Side-chain substitutions in a minibinder against a YdhG-like protein

The target is a YdhG-like domain-containing protein from Bacillota, and the sequence used may represent only one of its domains.

Target sequence: MMKTEFKSVDQYIENCPPEQQAVLREVRKIIHDTIPEAQEKISYDMPTFELFGGNVIHFAANKAHLGIYPGAAAIVAFAEKLSVYKTTKGAIQIPYTEPLPKQLIEEITEFCAHEREEKYKNKKR

The binding site is a set of strands and loops, approached by the second and third helices of a 78-residue minibinder.

Starting binder sequence: MELEEFLEENPEEVEDMVEQLVEEFEDFKDFEGTEEAFKRIERQLRYELEQVFEDLDEEEVEEYQKAIIKRIKKALAQ

Structure prediction before any mutation:
Amino acid sequence: MMKTEFKSVDQYIENCPPEQQAVLREVRKIIHDTIPEAQEKISYDMPTFELFGGNVIHFAANKAHLGIYPGAAAIVAFAEKLSVYKTTKGAIQIPYTEPLPKQLIEEITEFCAHEREEKYKNKKR
Amino acid sequence: MELEEFLEENPEEVEDMVEQLVEEFEDFKDFEGTEEAFKRIERQLRYELEQVFEDLDEEEVEEYQKAIIKRIKKALAQ
């Protein structure tokens, strides 16, 4: 098999085991519907949503969990709601055995998009 | 900032990151093999250094990435 340098989110998902593909498409849709103006790309070998030329949020498949990578500020801001999940400074782990927390993912995505927009406005000024 | 200072300022965060990277390496190795597993954690580590520990410049990111990967490889070789 070729190296795992994926060129698109579609390619990334298609190269994951079939049992993970549904969860990946679901989280992709949740994020897309929340920030439909964002562009998709692959960054850090992960599906990534981009606004204003910068990264908003990433996600990736792991063996036992979906990883969501919203940056440190979002994890701090949502610490109480994230208390039921394993987190690190930069990652949220959602076990495949649990349903996706759609509303929480929407809220985190909105937070990250707003943070990205504010950074863009401050850099532009 | 020097690597040792970075590690001392962020001891629990760095430990959590390294544990996550090792776990991902083992998971990814089972799917794609050792070479691809190392590529995966190198890219994930770059995410951490550039997007999570935001106070690092490009030279620090490069230096810390190499040093941390070397330490992980040594630990996994045991």

Helix 2 of the binder runs past target Asn62, Lys63, Thr88 and Lys89, while helix 3 lies against target Tyr44, Asp45, Met46, His58, Tyr69 and Gly90. All structures and binding outcomes here are predicted from models of the complex, not measured. Each variant is made from, and compared with, the best design so far, called the template. Substituted residues always belong to the binder.

1. The first variant combines Gln44→Val and Glu50→Trp in helix 3. Gln44 rests on target Tyr69, and Glu50 lies against target Tyr44 and hydrogen-bonds to it. The pair is predicted to weaken binding, and the starting design remains the template. The model cannot place the variant reliably, so its contacts are unknown. Lost polar bonding or the poor helix propensity of valine could be responsible.

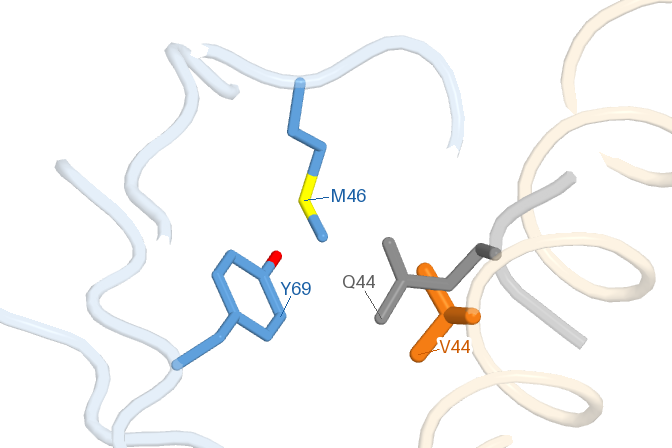
Gln44→Val near target Met46 and Tyr69, with the old side chain gray, the new one orange and target residues blue. Dashes in these pictures mark polar contacts in a single prediction; the discussion ignores those that don't recur across predictions.

2. Gln20→Glu in helix 2 accompanies Glu48→Tyr in helix 3. Gln20 contacts target Thr88 and hydrogen-bonds to it, whereas Glu48 only grazes target Gly90. This variant is far superior by the score and becomes the template. Glu20 keeps its contact without the hydrogen bond, and Tyr48 now bonds to Thr88 while covering both it and Gly90. The ring plausibly fills underused space, although the substitutions are not separated here. A salt bridge from binder Glu54 to target Lys119 is lost.

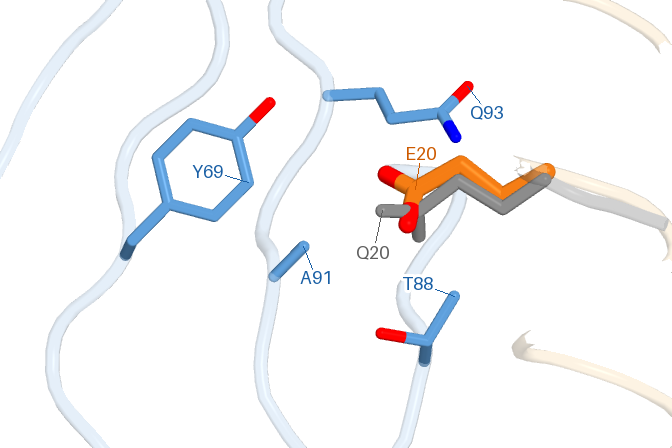
Gln20→Glu beside target Tyr69, Thr88, Ala91 and Gln93.

3. In helix 2, Asp16→Pro is paired with Glu24→Asp. The original residues lean on target Thr88 and Asn62, respectively. Binding is predicted to weaken greatly. Both replacements scarcely reach their partners. Proline may distort the helix, and aspartate, a methylene shorter than glutamate, may be too short for this position.

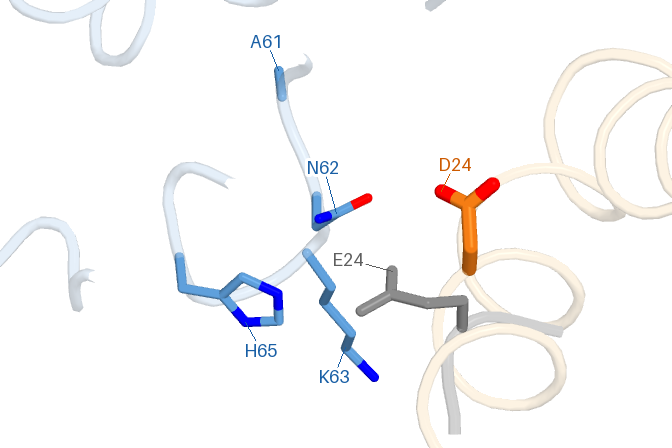
Glu24→Asp near target Ala61, Asn62, Lys63 and His65.

4. Arg46→Ile and Tyr48→Phe both alter helix 3, where Arg46 touches target Tyr44 and Tyr48 covers target Thr88 and Gly90, hydrogen-bonding to the threonine. By the score, the result is far inferior. Ile46 still meets Tyr44, but the binder shifts and Phe48 settles against target Tyr69 and Ala91. Despite new contacts elsewhere, binder Asp16 leaves Thr88 and binder Gln51 leaves Tyr44. Losing the hydroxyl may release an anchor that holds the pose.

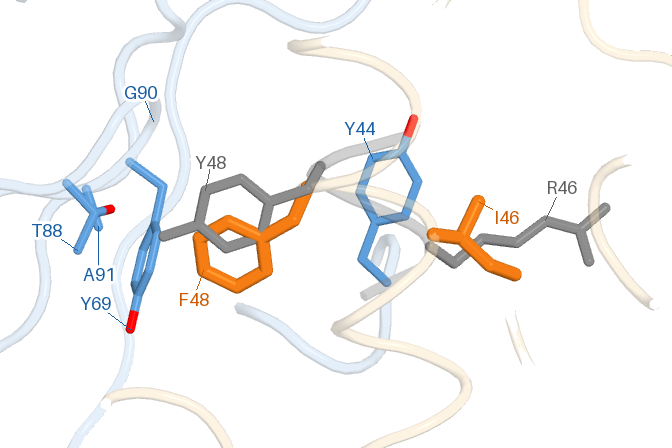
Tyr48→Phe and Arg46→Ile with target Tyr44, Tyr69, Thr88, Gly90 and Ala91.

5. Tyr48→Phe is next made alone, removing only the hydroxyl that bonds to target Thr88. This is predicted to weaken binding greatly. Phe48 lies on target Gly90 and Ala91, away from Thr88, and binder Tyr47 loses its packing against Gly90. An aromatic ring is evidently insufficient: the hydroxyl probably secures the ring and helps seat its neighbor.

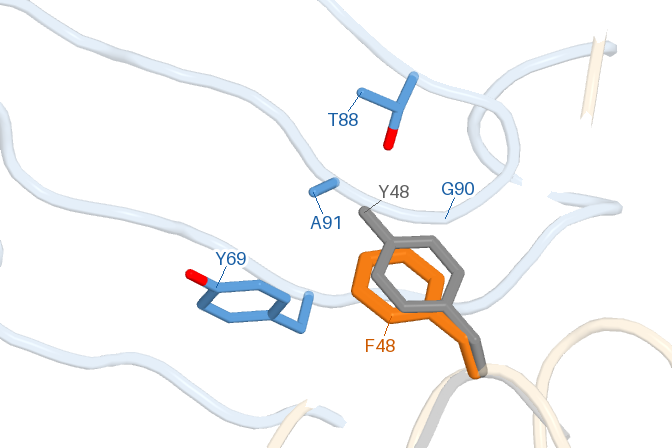
Tyr48→Phe among target Tyr69, Thr88, Gly90 and Ala91.

6. Glu24→Lys reverses a charge beside target Asn62, and Arg40→Lys changes a helix 3 residue with no persistent target contact. The variant proves far inferior by the score. Lys40 forms a salt bridge with target Asp45, but Lys24 hardly meets Asn62 and the binder moves. Its Asp16 and Glu20 leave target Thr88, and its Glu23 loses a salt bridge to target Lys86. The new ion pair apparently cannot offset the loosening of helix 2.

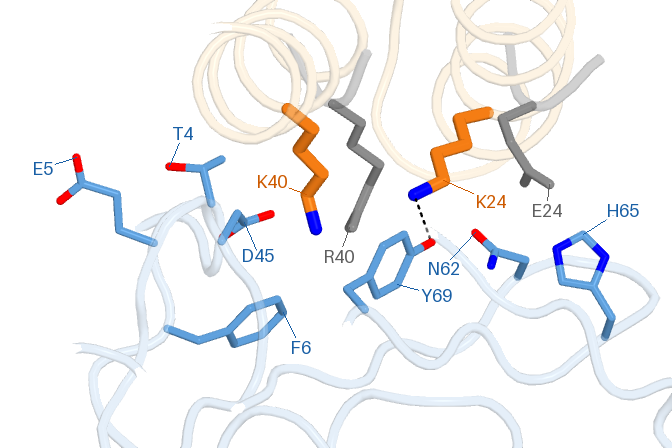
Glu24→Lys and Arg40→Lys near target residues including Asp45, Asn62, His65 and Tyr69.

7. Glu24→Ile is combined with Phe53→Leu. Glu24 contacts target Asn62, and Phe53, in the loop after helix 3, rests on target Lys89. A large weakening of binding is predicted, and no dependable pose emerges. Isoleucine may suit the polar surroundings poorly, or leucine may cover the lysine side chain less well than a flat ring does.

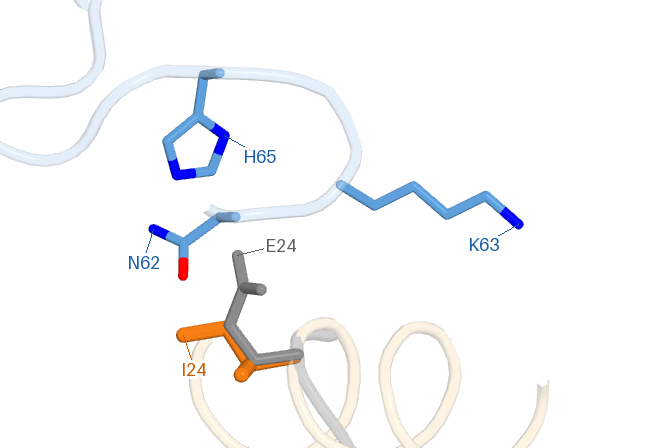
Glu24→Ile overlaid on the template's pose, near target Asn62, Lys63 and His65.

8. Asp27→Gly removes a helix 2 side chain that lies against target Lys63. Predicted binding is essentially unchanged, and the template is retained. Gly27 barely reaches the lysine, while binder Phe31 gains contact with target Pro17. The aspartate's contact seems dispensable, or the new one compensates for it.

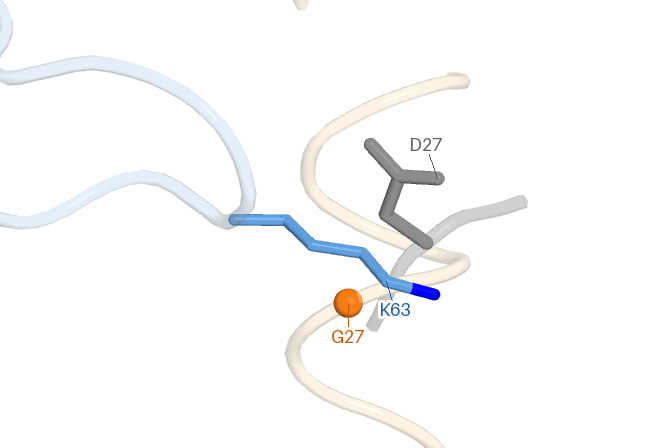
Asp27→Gly opposite target Lys63.

9. Glu20→Ile puts a branched hydrocarbon in place of the acid touching target Thr88. The substitution is predicted to weaken binding. Ile20 still contacts Thr88, and binder Arg43 gains a salt bridge to target Glu5, so the contacts do not explain the decline. A large nonpolar group may be ill suited to this partly polar patch.

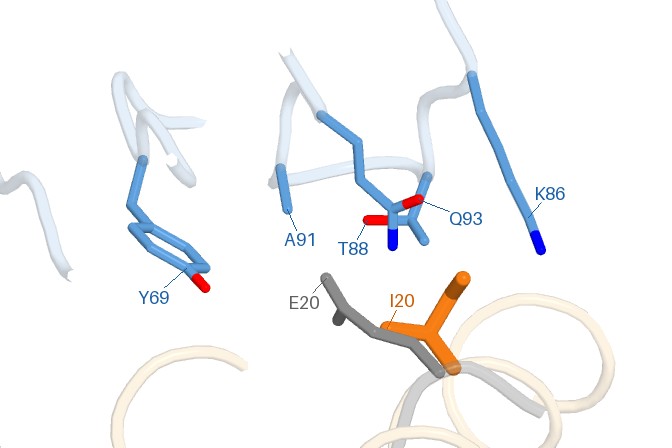
Glu20→Ile with target Tyr69, Lys86, Thr88, Ala91 and Gln93.

10. Glu20→Ala and Arg43→Trp change the contact with target Thr88 and a helix 3 residue that lies across target Tyr44 and Asp45. By the score, the variant is level with the template and is not adopted. Ala20 only brushes Thr88 and target Gln93, while Trp43 keeps both partners and reaches target Met2. Neither original side chain appears indispensable, although a gain at one position could mask a loss at the other.

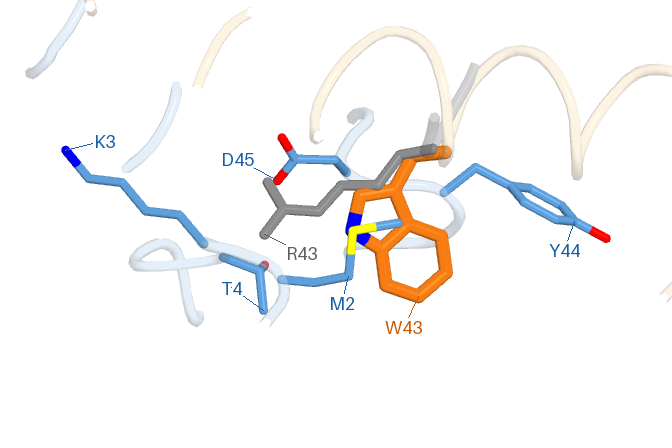
Arg43→Trp beside target Met2, Lys3, Thr4, Tyr44 and Asp45.

11. Gln51→Glu acts late in helix 3, where the glutamine rests on target Tyr44 and hydrogen-bonds to it. The change is predicted to strengthen binding and is carried into the template. Glu51 preserves both interactions and adds hydrogen bonds to target Asn55 and His58, although binder Glu50 no longer packs against Tyr44. A carboxylate has nearly the shape of the amide but accepts hydrogen bonds at both oxygens, which probably suits this cluster of donors.

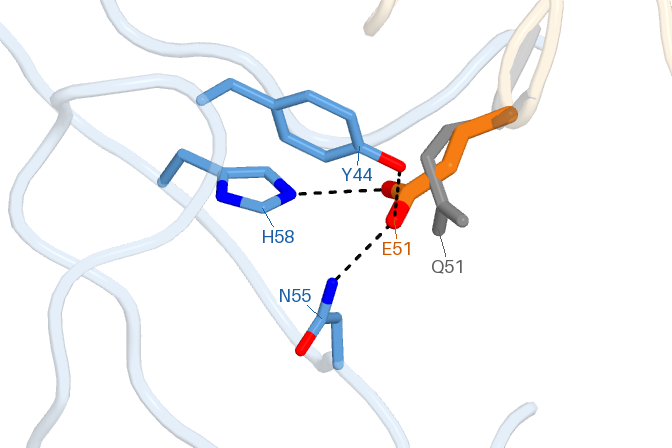
Gln51→Glu with target Tyr44, Asn55 and His58.

12. Phe31→Arg replaces a helix 2 residue that has no stable target contact in the current template. Predicted binding hardly moves, so phenylalanine stays. Arg31 just skims target Met1 and Pro17, consistent with a peripheral position. Elsewhere, binder Glu50 regains its packing on target Tyr44, and binder Arg40 exchanges a hydrogen bond to the backbone of target Ala61 for a salt bridge with target Asp45.

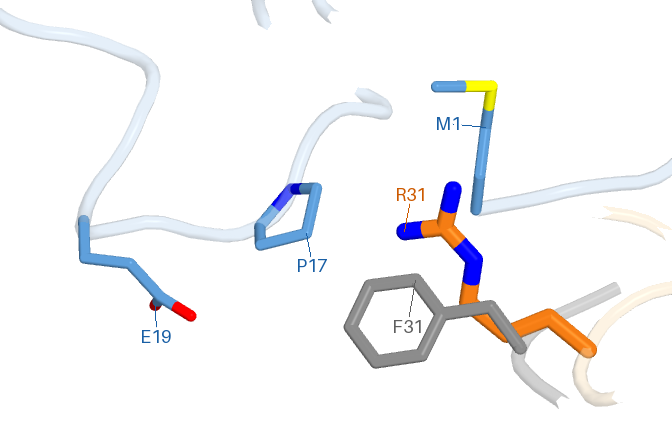
Phe31→Arg near target Met1, Pro17 and Glu19.

13. Glu20→Leu and Glu50→Trp replace acids that, respectively, touch target Thr88 and hydrogen-bond to target Tyr44. The combination is inferior by the score. Leu20 contacts Thr88 and target Gln93, and Trp50 lies on Tyr44 without the hydrogen bond. Binder Arg40 also loses its bond to target Ala61. Added nonpolar surface seems a poor exchange for these polar groups, in keeping with variants 1 and 9.

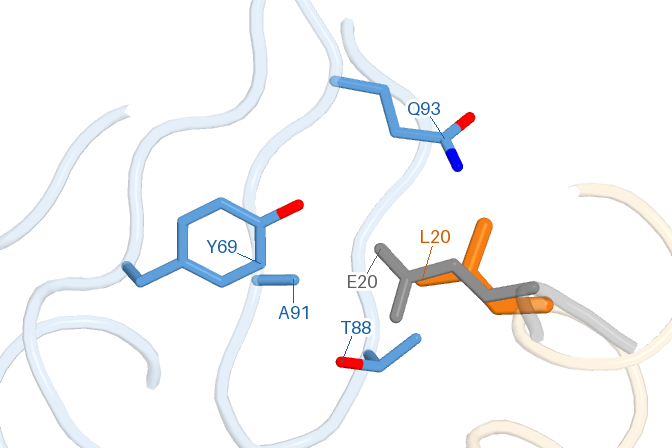
Glu20→Leu beside target Tyr69, Thr88, Ala91 and Gln93.

14. Tyr47→Thr shortens a side chain in the middle of helix 3. The tyrosine sits among target Tyr44, Met46, His58, Tyr69 and Gly90, and hydrogen-bonds to the backbone of Gly71 and Gly90. Binding is predicted to weaken greatly, and the model finds no trustworthy placement for the binder. Threonine retains a hydroxyl but is probably too short either to fill the pocket or to reach those backbone groups.

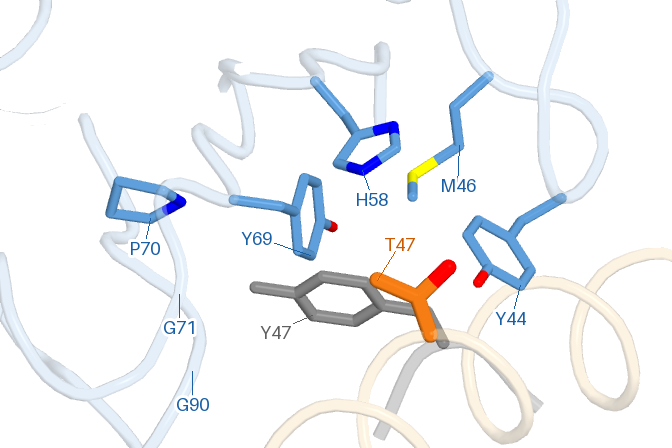
Tyr47→Thr overlaid on the template's pose, with target Tyr44, Met46, His58, Tyr69, Pro70, Gly71 and Gly90.

15. Glu20→Lys reverses the charge next to target Thr88, while Arg43→Gln neutralizes the residue lying on target Tyr44 and Asp45. Together they are predicted to weaken binding. Both new residues keep these partners, but binder Asp16 loses Thr88 and binder Phe28 loses target Asn62. Repulsion between Lys20 and nearby target lysines might loosen helix 2, though a contribution from Gln43 cannot be excluded.

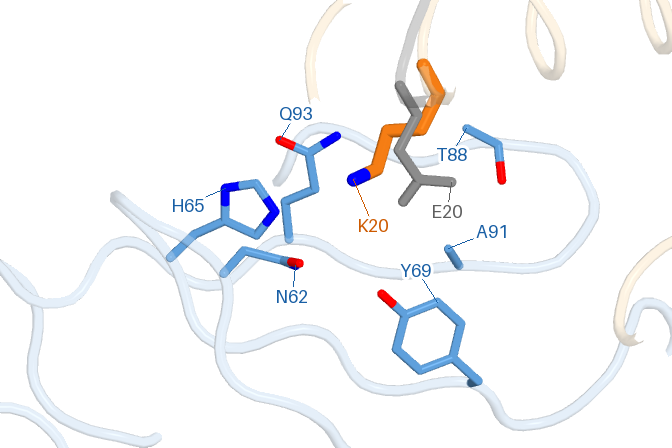
Glu20→Lys among target Asn62, His65, Tyr69, Thr88, Ala91 and Gln93.

16. Glu51→His and Val52→Glu alter adjacent residues of helix 3. Glu51 hydrogen-bonds to target Tyr44, Asn55 and His58, and Val52 sits against target Lys89 and Gly90. The score marks the variant as far inferior, and its pose is too uncertain to interpret. Histidine is unlikely to reproduce the carboxylate's bonding, and Glu52 may force a charge into a close nonpolar contact.

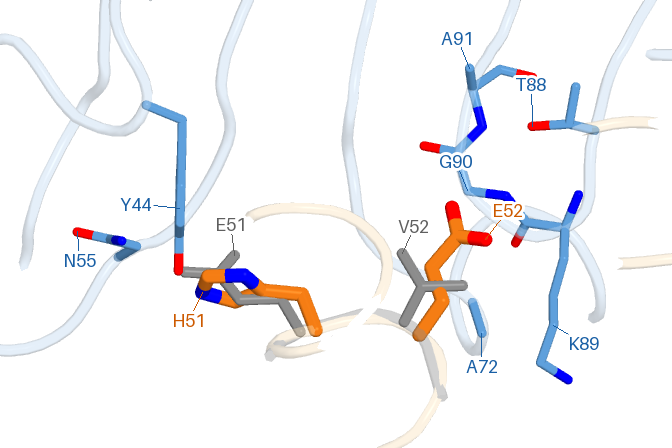
Glu51→His and Val52→Glu overlaid on the template's pose, near target residues including Tyr44, Asn55, Lys89 and Gly90.

17. Glu32→Tyr in helix 2 is joined by Arg43→Ser. Glu32 makes only glancing contact with target Lys3, and Arg43 lies across target Tyr44 and Asp45. This variant is superior by the score and becomes the template. Tyr32 rests on target Met2, while Ser43 keeps the arginine's partners and hydrogen-bonds to Asp45. The aromatic contact, the short polar bond or both may outweigh the lost contacts of binder Phe28 with target Asn62 and binder Arg40 with target Ala61.

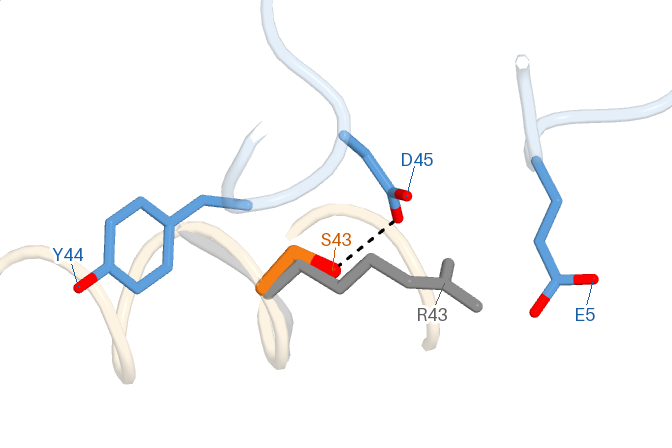
Arg43→Ser with target Glu5, Tyr44 and Asp45.

18. Glu24→Leu changes the residue touching target Asn62, and Glu35→Ala trims a helix 3 residue with no lasting target contact. The prediction is that binding weakens. Leu24 still meets Asn62 and Ala35 remains unengaged, but binder Glu20 leaves target Thr88 and binder Glu54 loses its salt bridge to target Lys119, present again in this template. Position 24 is the likelier cause, since it lies at the interface, but it is not tested alone.

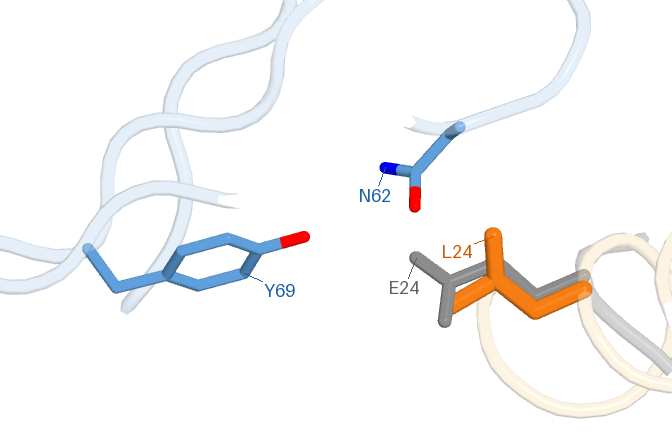
Glu24→Leu near target Asn62 and Tyr69.

The best design overall is variant 17, which carries Gln20→Glu, Glu32→Tyr, Arg43→Ser, Glu48→Tyr and Gln51→Glu. It is far superior to the starting design by the score, and its interface is modeled with confidence.

Final binder sequence: MELEEFLEENPEEVEDMVEELVEEFEDFKDFYGTEEAFKRIESQLRYYLEEVFEDLDEEEVEEYQKAIIKRIKKALAQ

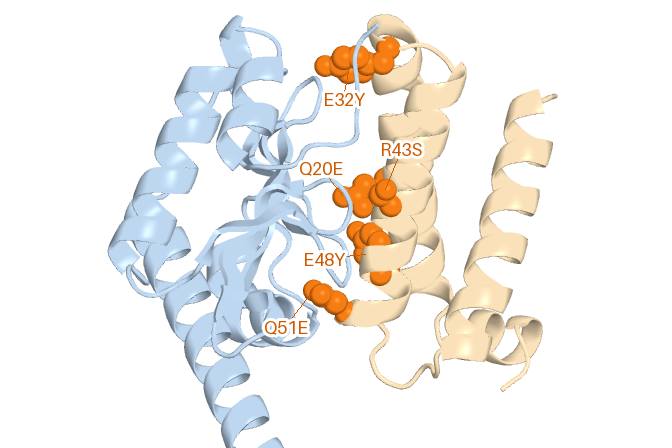
The final complex, with the target pale blue, the binder pale orange and side chains that differ from the start shown as orange spheres.

For this target, the predictions favor an interface carried by helix 3. Binder position 47 needs a large side chain, here tyrosine, to fill the pocket around target Met46, His58 and Tyr69 and bond to the backbone. Position 48 needs tyrosine, with its hydroxyl directed at target Thr88, and position 51 prefers glutamate for target Tyr44, Asn55 and His58. These preferences rest on single substitutions. Paired substitutions give less certain support for Tyr32 against target Met2, Ser43 against target Asp45, Glu50 beside target Tyr44, and nonpolar Val52 and Phe53 over target Lys89.

On helix 2, the predictions favor keeping glutamate at positions 20 and 24. Alanine at 20 is tolerated in one pairing, whereas every variant that replaces Glu24 fares worse, always alongside another change. Positions 27 and 31 appear more permissive. The changes to avoid are shortening Tyr47, removing the hydroxyl of Tyr48 and placing a large nonpolar group at 20, and probably also proline at 16, lysine at 20 or 24, and tryptophan at 50.